The target is an SPX domain-containing protein from leotiomyceta.

Target sequence: MKFGEQLRSSMIKDYFWHYIAYEDLKDALKTEYVTEPTPANPKPDRKPWTEADERRFVALLESELDKVATFQSLKSKEIIQRIKASEQEVNHVVARLEIPASDSRRAAERPTDEDFLLLEADLSDIIADVHDLAKFTQLNYTGFQKIIKKHDVSLLGVSWVSALTSHRNKQGGI

Starting minibinder: MTKAELLKVYIRLISSAFDFILWFIDNNDDDDDDDDDDDDGYIVILIFIVSLAEQVLDFLKELREDARE

Co-folded model of the target and the binder:
């Protein structure tokens, strides 16, 4: 199965706009036609790949990497806030659970079924979102690996994968 | 350790694991290598968090049943 089909069928629909724009990156690896397509010649030759084309593609790729990383960070921050709120509520519910059932003056302070059920619902939603974030991460990284490989094959031995990887690895290096 | 104490420990562990992931995401641009292994580690930690959260959910259900009695 082609990866573009796998991505469309497997993506988390609520995250649709945050996924790698795989088809757009594939299209960016195509140069313009040497001559205008006609009914008689619908697929003419394409112009050769230039240094300007490479710079444009690298800029697009970096923009997509930033887009995906930004969403990962935003979603992770949202999830951790929900986890910390759940931790506080667990502490409150557990403290109220220690009130003896025999203490009639404090009976109204004991936790109810609703207190537990709200926590259980919140955690179930967190579990689903963490699972979705893991799936989102896996699909996007596979997409970036595929597009980088396609770039290298299209350029017949130019090692832009090595240059792109070295750029990312060396930014924090001293 | 009581069920309530285990519950508090487990949910704190989840919070700490997520803080660690968030720190790595925010600081990944400095010195980390761009290996596929780094990406696998992130996903493995997320799956581990799911497993812990499922245990916390089970503990909550048990405490709710115990409180009804």
């Amino acid at each position: 199965m082609k990866f573009g089909e796998q991505l469309r069928s497997s993506m988390i629909k609520d995250y649709f706009w945050h996924y790698i724009a795989y088809e757009d990156l594939k299209d960016a690896l195509k140069t313009e036609y040497v001559t205008e397509p006609t009914p008689a010649n619908p697929k003419p030759d394409r112009k050769p790949w230039t240094e300007a084309d490479e710079r444009r593609f690298v800029a697009l790729l970096e923009s997509e990497l930033d887009k995906v990383a930004t969403f990962q960070s935003l979603k992770s921050k949202e999830i951790i806030q929900r986890i910390k709120a759940s931790e506080q509520e667990v502490n409150h519910v557990v403290a109220r659970l220690e009130i003896p059932a025999s203490d009639s003056r404090r009976a109204a302070e004991r936790p109810t079924d609703e207190d537990f059920l709200l926590l259980e619902a919140d955690l179930s939603d967190i579990i689903a979102d963490v699972h979705d974030l893991a799936k989102f991460t896996q699909l996007n990284y596979t997409g970036f690996q595929k597009i980088i490989k396609k770039h290298d094959v299209s350029l017949l031995g130019v090692s832009w994968v090595s240059a792109l990887t070295s750029h990312r690895n060396k930014q924090g290096g001293i | 350790m009581t069920k309530a104490e285990l519950l508090k420990v487990y949910i704190r562990l989840i919070s700490s694991a997520f803080d660690f992931i968030l720190w790595f995401i925010d600081n990944n641009d400095d010195d980390d290598d761009d290996d596929d292994d780094d990406d696998d580690g992130y996903i493995v930690i997320l799956i581990f968090i799911v497993s812990l959260a499922e245990q916390v959910l089970d503990f909550l259900k048990e405490l709710r049943e115990d409180a009804r009695e």

Nothing here was measured: all structures and effects on binding are a model's predictions.

The first variant combined D39L and V50G in the binder's second helix, where D39 lay against target Y141 and V50 against target V130. The pair was expected to leave affinity about intact, so the starting design remained the parent sequence. L39 added target T137, while G50 nearly let go of V130. Binder I49 picked up that contact, which may have offset the lost side chain.

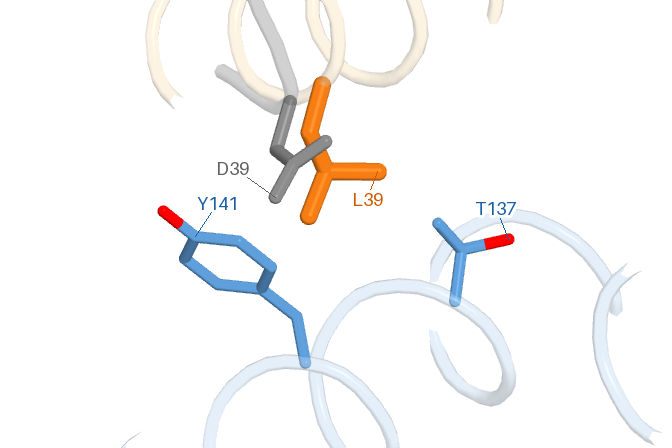
D39L beside target T137 and Y141, with the old side chain gray, the new one orange and target residues blue. Only one of the repeated predictions is pictured each time, with dashes for its possible hydrogen bonds; the text follows the consensus of the predictions, so the two can differ.

Next came I14M and L46V. In the first helix, I14 touched target I83; in the second, L46 touched target V130, L133 and A134. The prediction was essentially no change in affinity, and neither was kept. M14 held the same contact and V46 retained only A134. New contacts elsewhere, including a hydrogen bond from binder Y42 to target Q72, perhaps compensated.

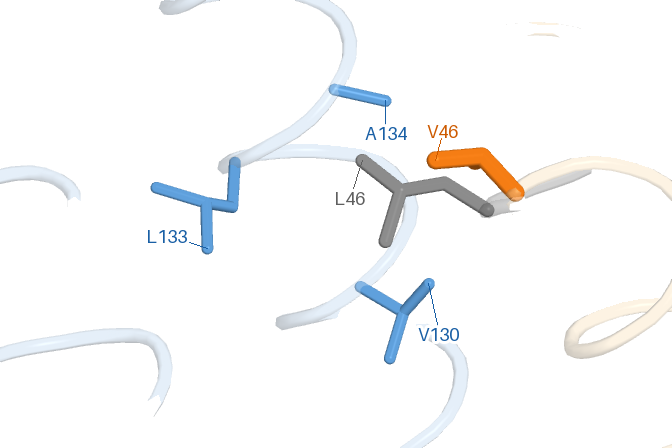
L46V with target V130, L133 and A134.

D39H and I43M changed neighboring turns of the second helix, where D39 met target Y141 and I43 met target T137 and Q138. This variant bound more tightly in the model and became the parent sequence. H39 touched all three target residues and hydrogen-bonded to Q138, M43 lay on target A134 and T137, and binder D36 gained a hydrogen bond to target Y141. Histidine's ability to both pack and hydrogen-bond probably suited this partly polar patch, though neither change was tested alone.

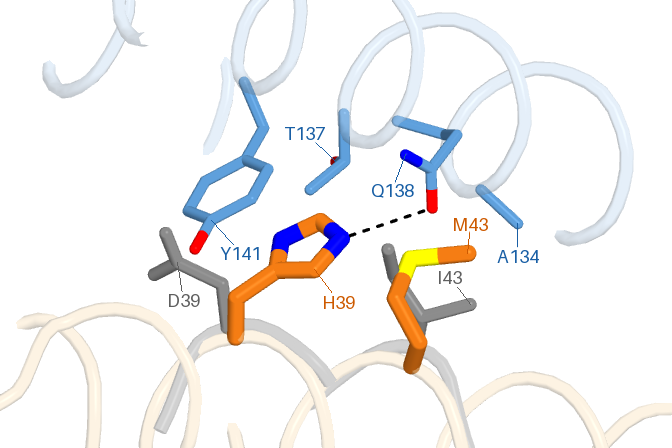
D39H and I43M with target A134, T137, Q138 and Y141.

L7F, D29T and L60R followed. L7 rested on target V90, loop residue D29 had no steady partner, and L60 sat against target L119, E120 and L123. The set was expected to weaken binding greatly and was dropped. The model could not place the binder with confidence. Burying arginine among leucines is a plausible cause, as is crowding by phenylalanine.

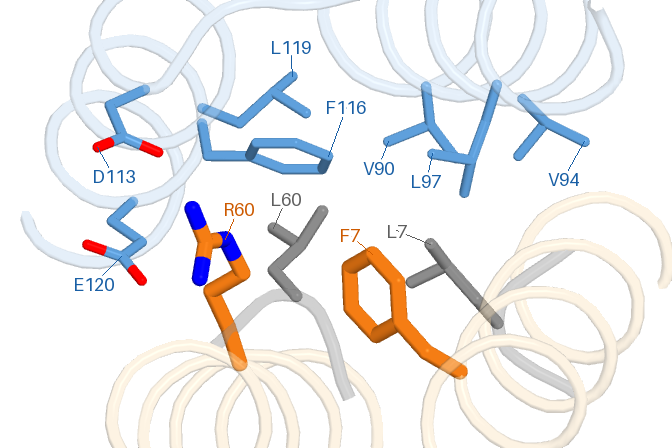
L60R and L7F with target V90, F116, L119 and E120.

L22F and E54W altered both helices: L22 touched target S76, K77 and I80, and E54 touched target I127. They were expected to lower affinity and were not kept. W54 reached nothing new, F22 held only K77, and binder I25 lost target S73. The ring at 22 may have fitted less well than leucine.

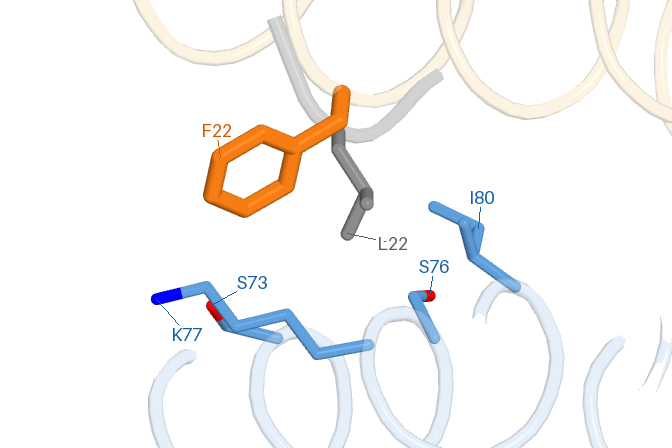
L22F with target S73, S76, K77 and I80.

A4Y, S15A and F18Y all lay in the first helix. A4 touched target V94, S15 hydrogen-bonded to target E87, and F18 nestled among target S76, I79, I80, I83 and V130. The predicted outcome was a loss of affinity, so the parent sequence stood. Y4 added target L97 and E98, and Y18 kept the old contacts, but A15 gave up the hydrogen bond. That loss, or a hydroxyl in a mostly nonpolar pocket, could have been responsible.

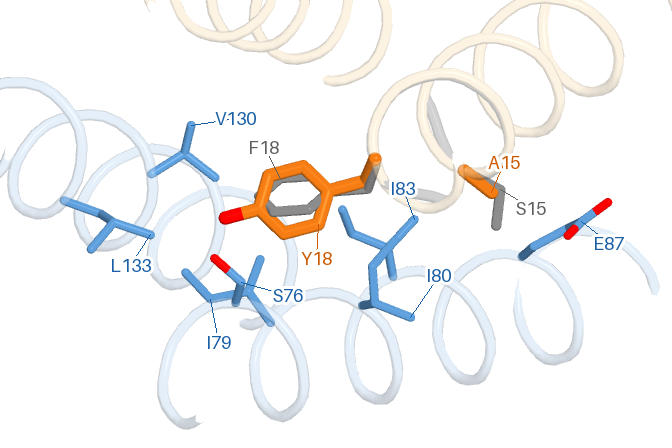
F18Y and S15A with target I79, I80, I83, E87 and V130.

D29Y changed the loop residue that lacked a steady partner, and K61R a second-helix lysine lying against target E120. Modelled binding was about as tight as before, and both were left behind. Y29 found no lasting contact and R61 only grazed E120, so the larger side chains apparently added little.

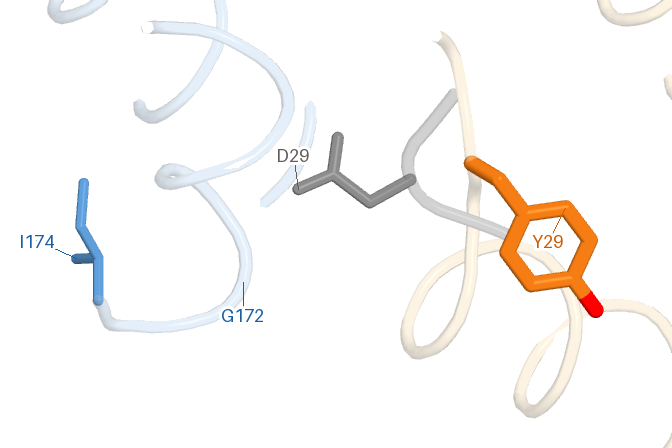
D29Y with target G172 and I174.

F18Y was then paired with L57H. F18 occupied the pocket around target I79, I80 and I83, while L57, in the second helix, touched target E120. The pair was expected to weaken binding and was discarded. H57 added target L123 and a hydrogen bond to target S124, while Y18 lost target V130. Both variants with Y18 had now fared worse, which suggested an unwelcome hydroxyl without isolating it.

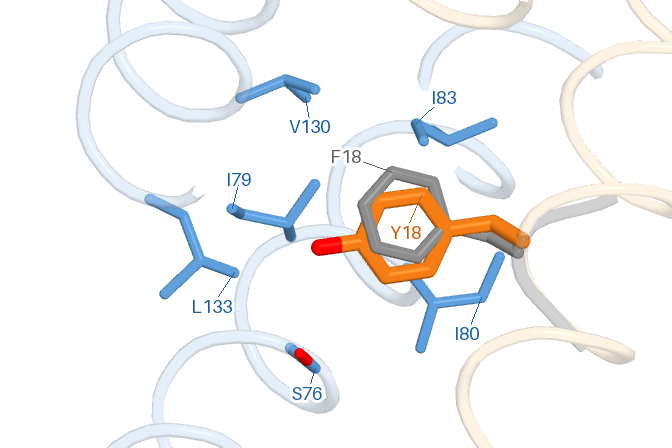
F18Y with target S76, I79, I80, I83 and V130.

Another variant carried K8I, D36H and L46R. K8 touched target V94, D36 hydrogen-bonded to target Y141, and L46 rested on target A134. These changes were expected to lower affinity sharply and were rejected. No reliable bound arrangement emerged. My main suspect is the charge of R46 facing a nonpolar patch, since the smaller, nonpolar valine had been tolerated there.

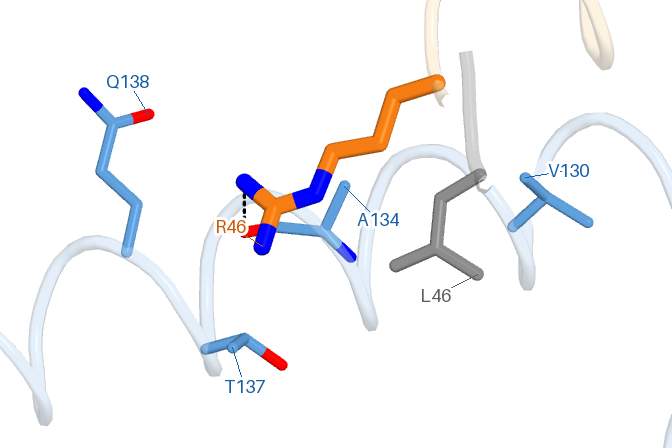
L46R with target V130, A134, T137 and Q138.

D19G, D26N and I49L came together. In the first helix, D19 formed a salt bridge with target K84 and D26 brushed target S73; in the second, I49 touched target V130. The model predicted a loss of affinity, and none was kept. The salt bridge vanished, N26 made only glancing contacts, L49 had no steady partner, and binder I25 lost target S73. Glycine may also have destabilized the helix.

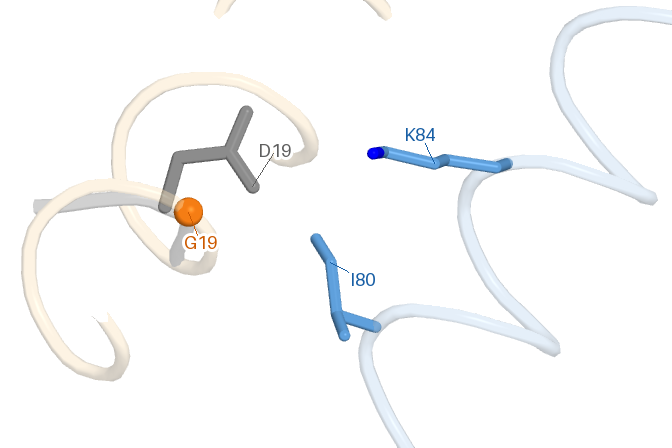
D19G with target I80 and K84.

M43Q and L63Y altered the second helix, where M43 lay on target A134 and T137 and L63 on target F116. The variant bound more loosely in the model and was set aside. Q43 traded its packing for a hydrogen bond to the A134 backbone. Y63 added target L97, while binder R64 shifted its packing from target D113 to E120. The hydrogen bond possibly did not repay the lost nonpolar contact.

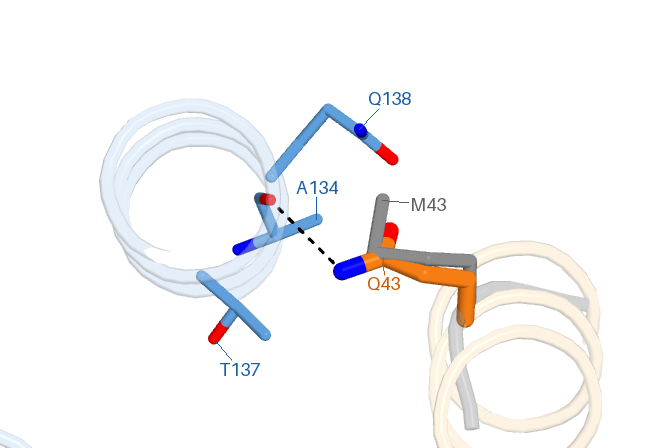
M43Q with target A134, T137 and Q138.

L22F returned alongside L57V, replacing leucines that touched target S76, K77 and I80, and target E120, respectively. This was expected to weaken binding, so the parent sequence stayed. V57 moved to target L123, and F22 kept its partners this time. Binder I25 again lost target S73, but that also happened without F22, so the contacts gave no clear explanation.

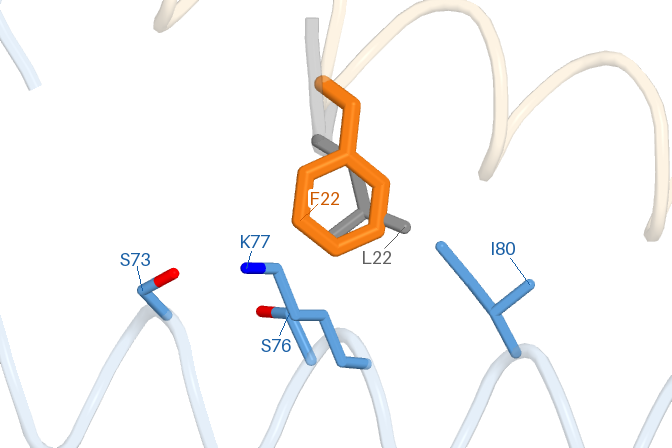
L22F with target S73, S76, K77 and I80.

S15D and Y42R replaced the first-helix serine that hydrogen-bonded to target E87 and a second-helix tyrosine lying on target T137. They were expected to lower affinity steeply and were dropped. The model found no dependable placement for the binder. Repulsion between D15 and target E87 is one possible reason, and loss of the aromatic ring at 42 is another.

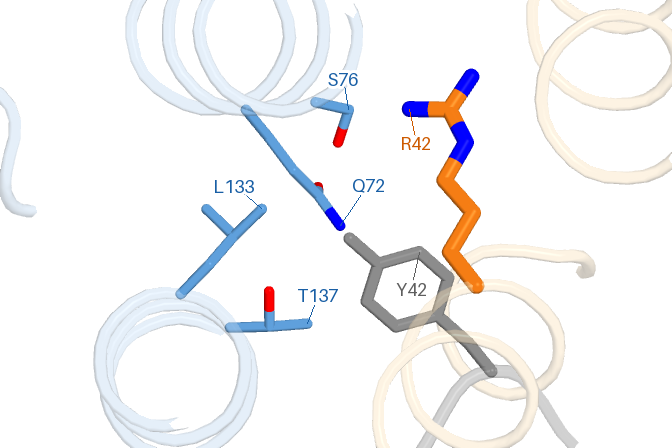
Y42R with target Q72, S76, L133 and T137.

K8Q and V50I changed residues resting on target V94 and V130, respectively. The predicted outcome was a gain of affinity, and both entered the parent sequence. Each kept its old contact, with Q8 adding a hydrogen bond to target N91 and I50 reaching target H131. Binder D26 also hydrogen-bonded to target S73. Either the new polar pairing or the extra carbon's packing could have helped.

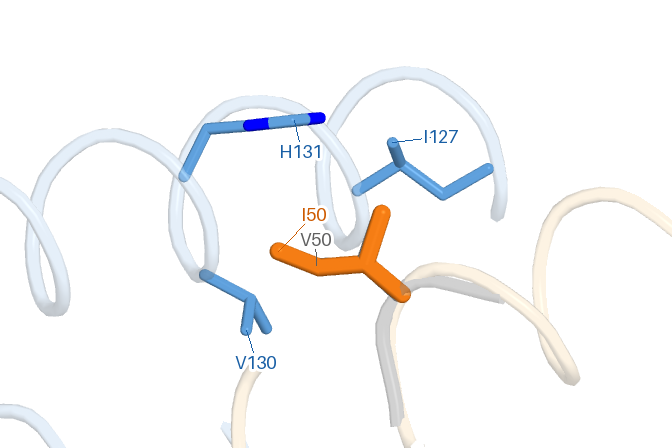
V50I with target I127, V130 and H131.

A4M and H39M came next. A4 touched target V94, while H39 lay against target T137, Q138 and Y141 and hydrogen-bonded to Q138. This variant bound more loosely in the model and was not kept. M4 added target E98, but M39 lost Q138 entirely, and some first-helix contacts slipped. Methionine's inability to replace that hydrogen bond may have mattered.

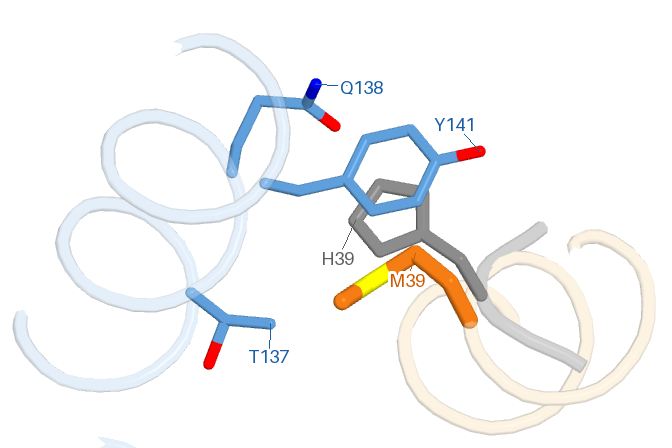
H39M with target T137, Q138 and Y141.

D35P and D38L replaced aspartates early in the second helix, neither with a steady target partner. They were expected to improve binding and joined the parent sequence. P35 only brushed target Y141, T165 and R168, L38 grazed target I174, and binder D26 lost its hydrogen bond to target S73. Those contacts did not explain the gain; thinning a run of negative charges may have steadied the helix.

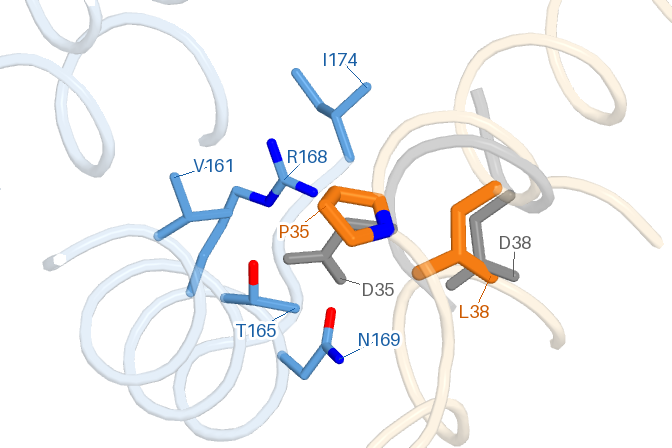
D35P and D38L with target T165, R168 and I174.

F18M, I21F and N28P changed the first helix and the following loop. F18 sat among target S76, I79, I80, I83 and V130, I21 had no lasting contact, and N28 grazed target N169. The set was expected to raise affinity and was carried forward. M18 kept I80 and I83, F21 reached target S76 and I80, and P28 had no steady partner. Binder I14 and S15 made new contacts with target E87, while A4 and Q8 left target V94. Moving the ring one turn along may have seated the helix better, though no change was isolated.

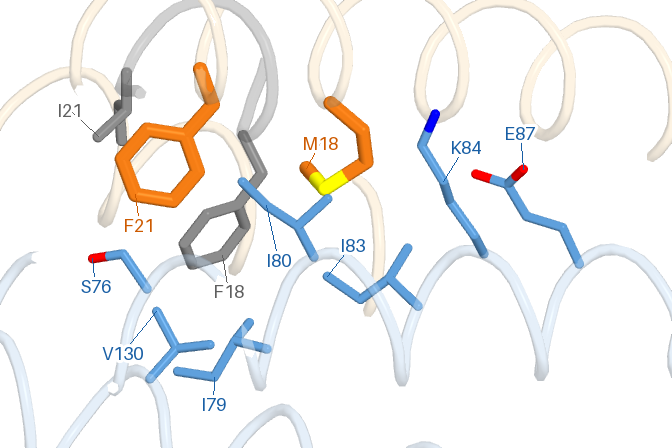
F18M and I21F with target S76, I80, I83 and E87.

L22H and L63V replaced leucines touching target K77 and I80, and target L97 and F116, respectively. The prediction was a loss of affinity, and neither was kept. H22 added hydrogen bonds to target S76 and the S73 backbone, but V63 lost L97, and binder I14 and S15 gave up their new contacts with target E87. The hydrogen bonds perhaps did not offset those losses and the cost of burying a polar ring.

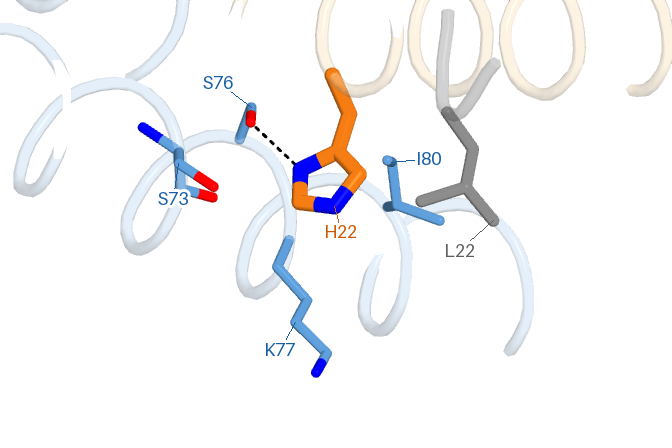
L22H with target S73, S76, K77 and I80.

The best design carried K8Q, F18M, I21F, N28P, D35P, D38L, D39H, I43M and V50I. It was predicted to bind far better than the start, with a confidently modelled interface.

Final minibinder: MTKAELLQVYIRLISSAMDFFLWFIDNPDDDDDDPDDLHDGYMVILIFIISLAEQVLDFLKELREDARE

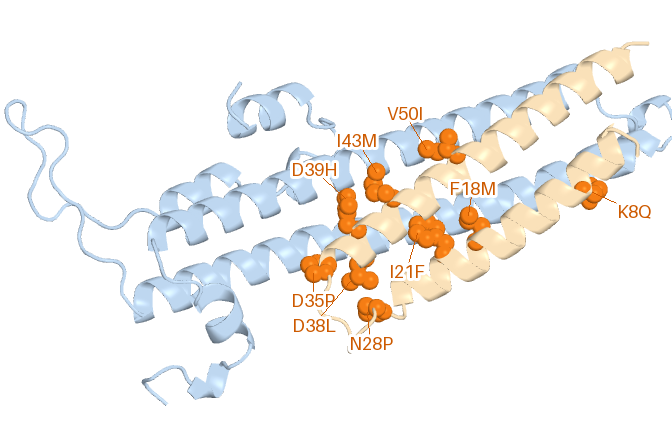
The final complex, with the target pale blue, the binder pale orange and side chains that differ from the start as orange spheres.

Overall, the predictions favored two helices presenting a nonpolar face with polar partners along its edges. Since changes always came in groups, the preferences at single positions are inferences. In the first helix, binder M18, F21 and L22 covered the area around target I80, while L7 and I11 met target V90. In the second, binder M43, L46 and I50 covered target V130 to T137, and L60 and L63 met target F116. These positions appeared to need nonpolar side chains of fitting shape.

At the edges, the predictions favored hydrogen-bonding side chains at binder Q8, H39 and Y42, facing target N91, Q138 and S76, respectively. Salt bridges ran from binder D19, D26, R64 and R68 to target K84, K77, E120 and D113, and fewer aspartates early in the second helix also seemed to help.

The main thing to avoid is new charge within the interface: every variant with a large predicted loss put arginine at 42, 46 or 60, one alongside aspartate at 15. Variants with tyrosine at 18, a ring at 22, glutamine at 43, glycine at 19 or a replacement for L57 or L63 were also predicted to bind less well.